# Mutating a minibinder against a Chitinophaga DUF7674 protein

The target, a DUF7674 domain-containing protein from Chitinophaga: MLPDNTIAAIIGSQIPELTLTLQTLRKPALYKIIHAFTDYTSSMIATKNWAEVKKCCAFAGVLYRNGSQGLRNAIENVYVYGLSPTLPTQRQAPGILLPASLQSLRMQQLRAATI

The starting binder, 94 residues long: MSEILDRIERVARELARLPAGSVSPEELADRAGLRRLIEAGKRIGDEEARLELTTAFTALRQTFMQAVRTGDWRAVFELLRQAKRLVREFERRQ

Backbone model:
């Protein structure tokens, strides 16, 4: 299980562009760290950088599988929830798939939103 | 990567016998091979394996440096076990 106090360094290692932002959050509320990661992924979606979007989603899967309950909650409630409305359709980016665990979370969230 | 993890374990066991805060954490991580380990992980071609292994190695590096400061090595040995398991699984799939 990944220690919570290592998550900022892990994200900065995988996404160097976030290093400065995460340094300002060095006493990490996990939700703030994951919010920055979510914003980065959203920016890559907006610019249609599909290779980076795929990497980010796979990386979120790694964090979810290996994280504490707090990190898993942040991935579910900030990352998956925040990205669901912006994720591309199959027509826009064929072959972009959430890891299975994250796709399951997204589907549960979409079902809960219907009445 | 298994050889580097074995060396890191030997260095960690040696350091666990010493008073906390006796040497630079970054210098000790370099001497143990943690920088080399992360760089080896970055060269893995398979994206999922690369992400999983470099994530585990980075967690190990951060926790190793904390242990140098605090003298508490229990989390380092747990993360070493986990990293060795991931490396064995990766090598089996090669």
């Amino acid at each position: 299980m990944l220690p919570d106090n290592t998550i900022a360094a892990i994200i900065g290692s995988q996404i160097p562009e976030l290093t400065l932002t995460l340094q300002t959050l060095r006493k990490p509320a996990l939700y703030k760290i994951i919010h920055a990661f979510t914003d980065y992924t959203s920016s890559m979606i907006a610019t249609k950088n599909w290779a980076e979007v795929k990497k980010c989603c796979a990386f979120a899967g790694v964090l979810y599988r290996n994280g504490s309950q707090g990190l898993r909650n942040a991935i579910e409630n900030v990352y998956v929830y925040g990205l669901s409305p912006t994720l591309p359709t199959q027509r826009q980016a064929p072959g972009i798939l959430l890891p299975a665990s994250l796709q399951s979370l997204r589907m549960q969230q979409l079902r809960a939103a219907t009445i | 990567m298994s050889e580097i993890l074995d060396r890191i374990e030997r260095v960690a066991r040696e350091l666990a016998r010493l008073p906390a805060g006796s040497v630079s954490p970054e210098e000790l991580a370099d001497r143990a091979g943690l920088r080399r380990l992360i760089e080896a992980g970055k060269r893995i071609g398979d994206e999922e394996a690369r992400l999983e292994l470099t994530t585990a190695f980075t967690a190990l590096r951060q926790t190793f440096m904390q242990a140098v400061r605090t003298g508490d090595w229990r989390a380092v040995f747990e993360l070493l076990r986990q990293a060795k398991r991931l490396v064995r699984e990766f090598e089996r799939r090669q």

The site took in the target's N-terminal loop (Met1 to Pro3) and helical residues from Asn5 to Gln14 and from Lys54 to Asn66. The binder met it mainly with its fourth helix, while its fifth reached the loop. Nothing was measured in the lab: structures and outcomes alike were computed. Each round compared one mutation with the baseline, the best design up to that point.

Round 1. Isoleucine went in place of the binder's Leu79, which rested against target Pro3. Following this mutation, the complex was predicted to be less stable. Ile79 made no lasting contact, and although binder Thr63 picked up Pro3, binder Gln82 lost its hydrogen bond to the backbone of target Met1. Branching closer to the backbone may have suited this loop poorly.

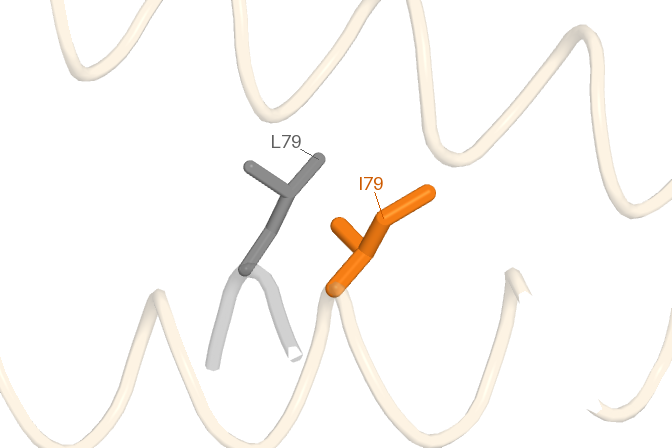
Isoleucine (orange) in place of Leu79 (gray), with the old binder overlaid on the new pose and no target residue (otherwise blue) near enough to draw. These views use one predicted model apiece and draw its polar contacts as dashes; only those that persist from model to model count as bonds in the text.

Round 2. Isoleucine in place of Glu52, which only grazed target Val62 and Asn66, shifted predicted binding unfavorably. Ile52 just brushed Val62. The contacts explain little, though a polar side chain may be more comfortable beside Asn66.

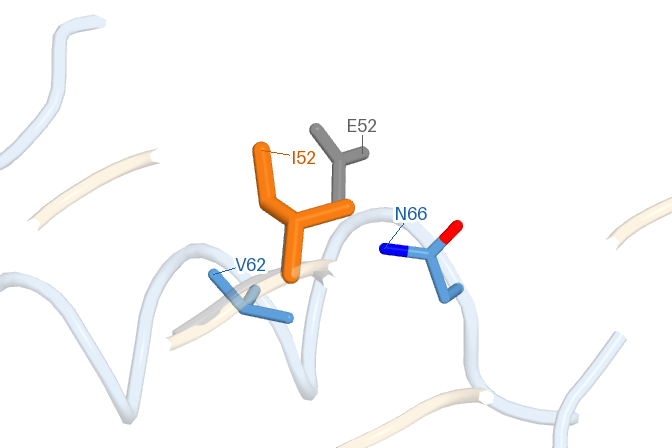
Isoleucine in place of Glu52, with target Val62 and Asn66.

Round 3. Arginine took the place of Leu51, which nestled against target Gln14, Ala58 and Phe59. The resulting complex was likely far looser than the baseline's, and the model could not place the binder with confidence. A long, charged side chain was probably hard to bury in this largely nonpolar spot.

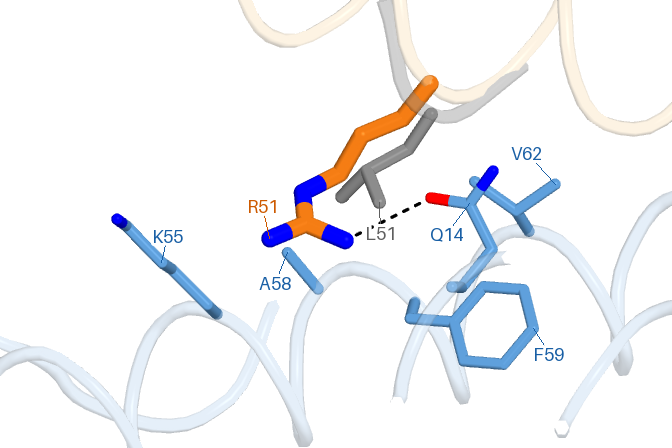
Arginine in place of Leu51, with target Gln14, Lys55, Ala58, Phe59 and Val62.

Round 4. This round put tyrosine in place of Glu52, on the fringe of target Val62 and Asn66. Predicted binding worsened sharply. Yet Tyr52 lay against both residues and hydrogen-bonded to Asn66, so the contacts did not account for the drop. Like isoleucine, tyrosine removed a negative charge near target Arg65, which may have mattered.

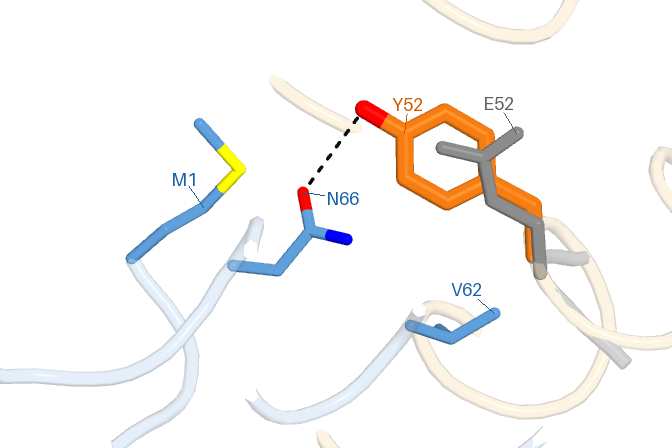
Tyrosine in place of Glu52, with target Met1, Val62 and Asn66.

Round 5. Lysine was modeled in place of Glu48, which formed a salt bridge with target Arg65, and it appeared to impair binding. Lys48 found no regular partner. Reversing the charge broke the bridge and presumably set two positive groups against each other.

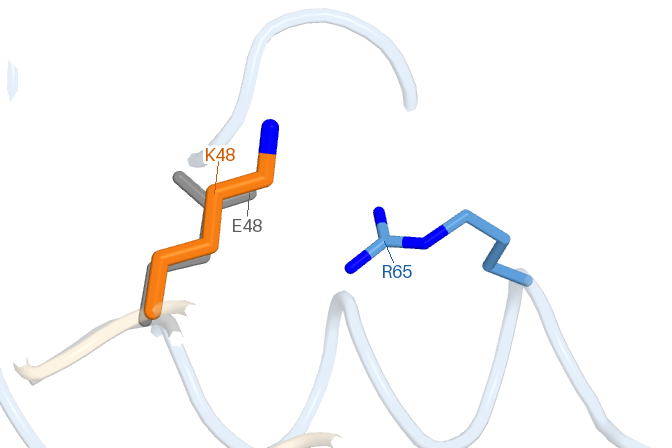
Lysine in place of Glu48, with target Arg65.

Round 6. With histidine in place of Leu79, the binder's contact with target Pro3, the modeled complex seemed more loosely bound. His79 still reached Pro3, but binder Gln82 again let go of target Met1, and binder Thr58 came off target Ala9. Touching the proline was apparently not enough without leucine's particular shape.

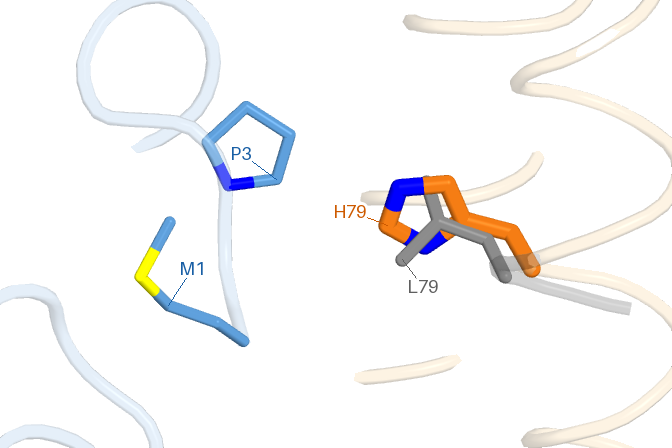
Histidine in place of Leu79, with target Met1 and Pro3.

Round 7. Valine went in place of Leu51, which sat against target Gln14, Ala58 and Phe59. Afterward the complex was predicted to be much less stable. Val51 kept Phe59 and met target Val62, but no longer pressed on Gln14 or Ala58. Being nonpolar did not suffice, probably because valine was too short to fill the space.

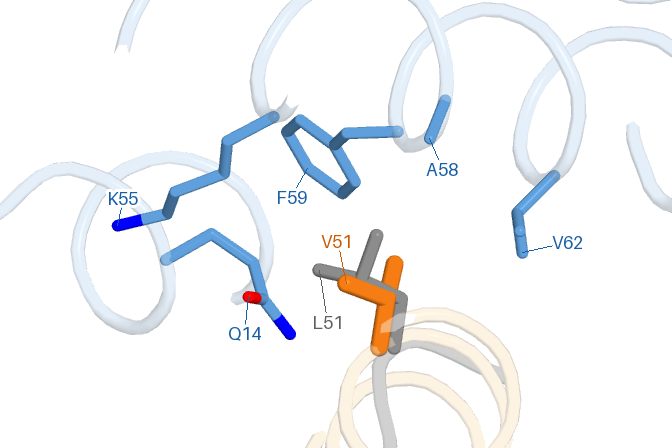
Valine in place of Leu51, with target Gln14, Lys55, Ala58, Phe59 and Val62.

Round 8. Phenylalanine in place of Thr58, which leaned on target Ala9 and Ile10, shifted predicted binding favorably and was carried into the baseline. Phe58 lay against target Ser13 and Gln14, one turn farther along the same helix. Its broad ring likely covered surface that threonine could not reach.

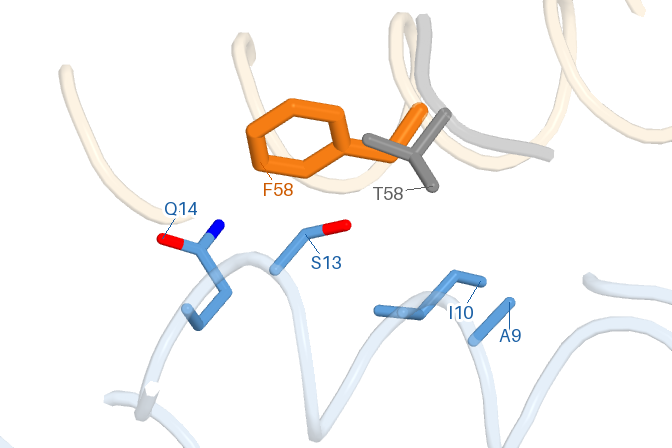
Phenylalanine in place of Thr58, with target Ala9, Ile10, Ser13 and Gln14.

Round 9. Glycine took the place of Ala59, whose methyl group met target Ile10. This complex was likely far looser than the baseline's. Gly59 only skimmed target Leu2, Thr6 and Ile10, and binder Thr55 lost Ile10 too. Removing the methyl probably left a gap, and glycine also tends to destabilize helices.

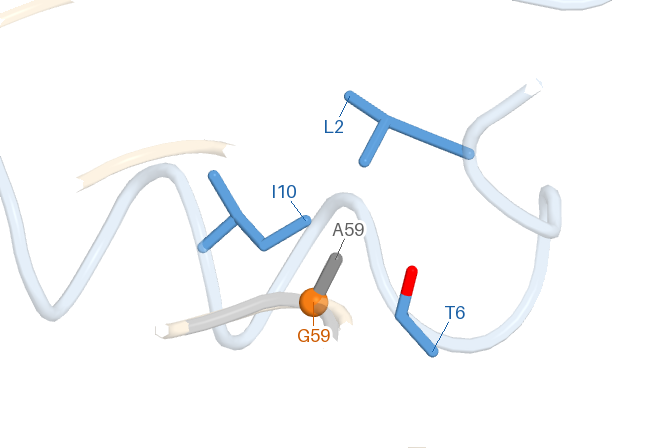
Glycine in place of Ala59, with target Leu2, Thr6 and Ile10.

Round 10. Here leucine went in place of Thr55, which fitted against target Leu2, Ile10 and Val62 and hydrogen-bonded to Gln14. Predicted binding worsened greatly. Leu55 touched target Ile10, Gln14, Phe59 and Val62, but could not form that bond. Binder Thr54 lost its own bond to Gln14, and binder Phe58 slid toward target Ala9 and Ile10. The larger side chain seems to have disturbed the fit around Gln14.

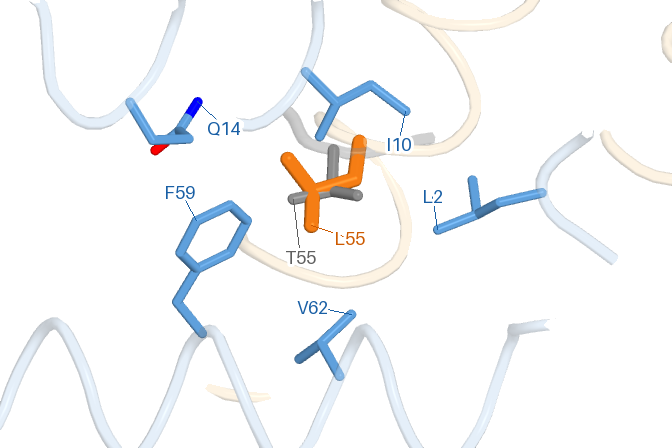
Leucine in place of Thr55, with target Leu2, Ile10, Gln14, Phe59 and Val62.

Round 11. Methionine was modeled in place of Glu47, which lay against target Lys55, and it appeared to enhance binding, so it joined the baseline. Met47 rested on both target Lys54 and Lys55. Glutamate might look like the natural partner for lysine, but Glu47 had formed no salt bridge. Methionine probably made better use of the lysines' hydrocarbon stems.

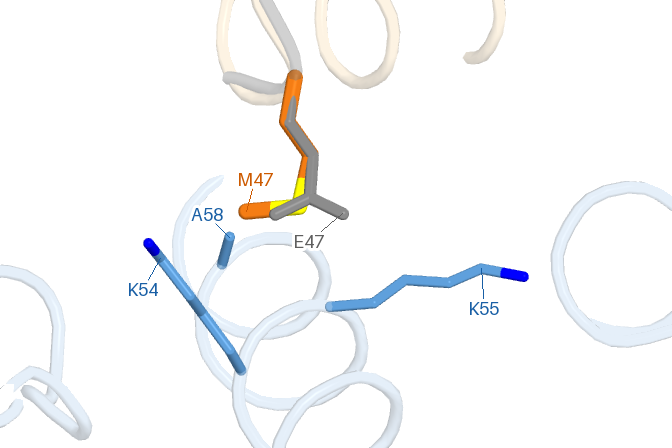
Methionine in place of Glu47, with target Lys54, Lys55 and Ala58.

Round 12. Glycine in place of Ala59, still in contact with target Ile10, was tried on the updated baseline. With it, the modeled complex seemed much more loosely bound. Gly59 hardly reached Ile10, binder Thr55 again lost that residue, and binder Phe58 left target Gln14 for Ala9 and Ile10. A new hydrogen bond from binder Glu52 to target Asn66 evidently could not make up for the missing methyl.

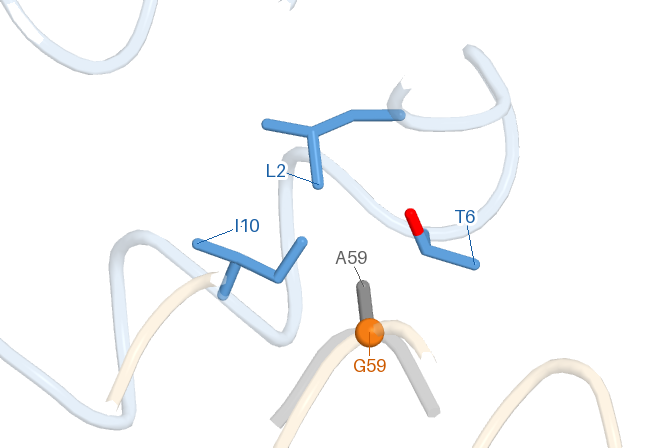
Glycine in place of Ala59, with target Leu2, Thr6 and Ile10.

Round 13. Arginine went in place of Leu18, a binder loop residue with no lasting target contact. Following this mutation, the complex was predicted to be more stable, and Arg18 entered the baseline. It made no lasting contact either, so the interface offered no explanation. An effect on the binder's own fold or surface charge is possible.

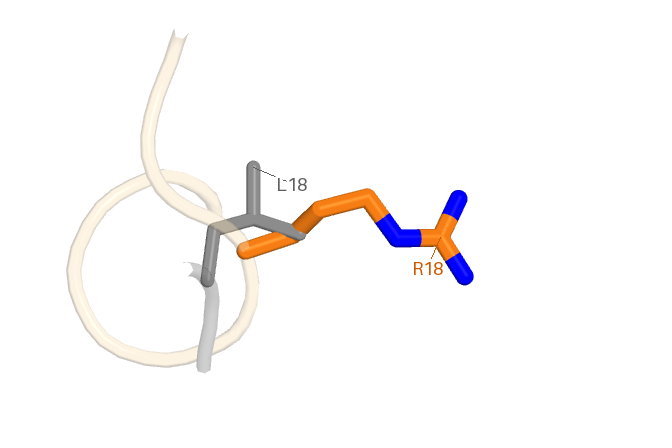
Arginine in place of Leu18, with no target residue near enough to draw.

Round 14. Lysine in place of Leu79, which lay on target Pro3, shifted predicted binding very unfavorably. Lys79 kept Pro3 and hydrogen-bonded to the backbone of target Met1, while binder Glu52 gained bonds to target Arg65 and Asn66. However, binder Gln82 lost Met1, binder Gln66 lost its hydrogen bond to target Asn5, and binder Thr55 came off target Ile10. All three replacements for Leu79 had broken the Gln82 bond, suggesting that leucine helped seat the target's loop.

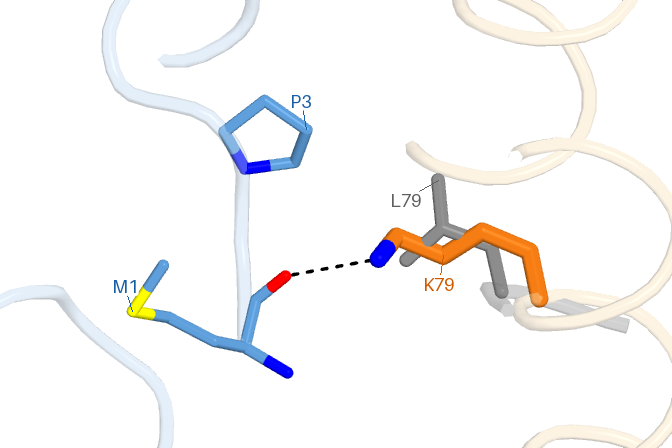
Lysine in place of Leu79, with target Met1 and Pro3.

Round 15. Serine took the place of Leu51, which in this baseline sat against target Ala58 and Phe59. The complex it formed was likely far looser. Ser51 made only glancing contact with the surrounding target residues, and binder Phe58 lost target Gln14. Together with arginine and valine, this suggested that the spot needed both leucine's size and its nonpolar character.

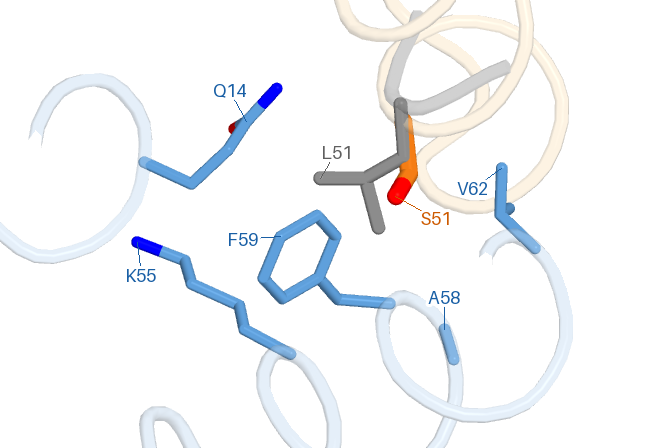
Serine in place of Leu51, with target Gln14, Lys55, Ala58, Phe59 and Val62.

Round 16. This round put asparagine in place of Gln62, which touched target Thr6 and Ala9. Predicted binding roughly held, and the baseline kept its glutamine. Asn62 retained Thr6 but not Ala9, and binder Thr55 lost target Ile10. The position seemed to tolerate a shorter amide.

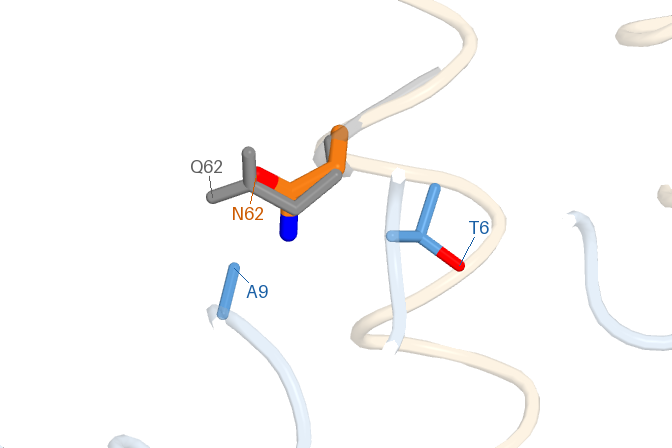
Asparagine in place of Gln62, with target Thr6 and Ala9.

The best design overall carried phenylalanine in place of Thr58, methionine in place of Glu47 and arginine in place of Leu18. It was predicted to bind far better than the start, with a confidently modeled interface.

Its sequence: MSEILDRIERVARELARRPAGSVSPEELADRAGLRRLIEAGKRIGDMEARLELTTAFFALRQTFMQAVRTGDWRAVFELLRQAKRLVREFERRQ

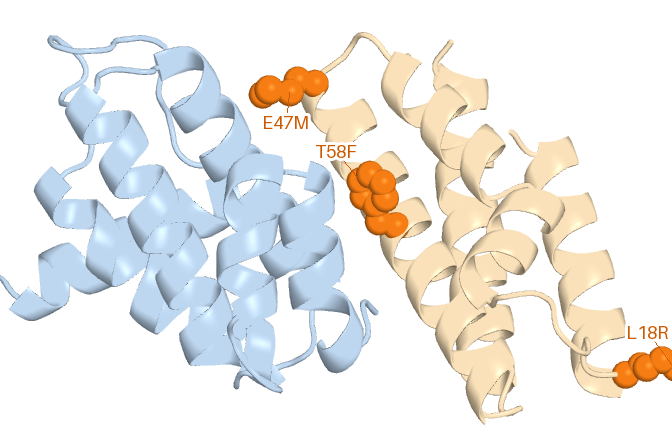
The final complex, with the target in pale blue, the binder in pale orange and the mutated side chains as orange spheres.

For this target, the predictions favor a closely fitted core on the binder's fourth helix: Leu51 against target Ala58 and Phe59, a small Ala59 against target Ile10, and Thr55 meeting target Leu2, Ile10 and Val62 while joining binder Thr54 in hydrogen-bonding to target Gln14. Beside that core they favor larger nonpolar side chains, with Phe58 over target Ser13 and Gln14, and Met47 along target Lys54 and Lys55. Near the target's N-terminus, they favor Leu79 on Pro3 and keeping the hydrogen bonds from binder Gln82 and Gln66 to target Met1 and Asn5. Glutamate is preferred at binder positions 48 and 52, either amide serves at 62, and arginine is favored at 18 for reasons that remain unclear.

The predictions argue against shrinking or charging binder position 51, glycine at 59, leucine at 55, a positive charge facing target Arg65, and new contacts that come at the cost of established hydrogen bonds.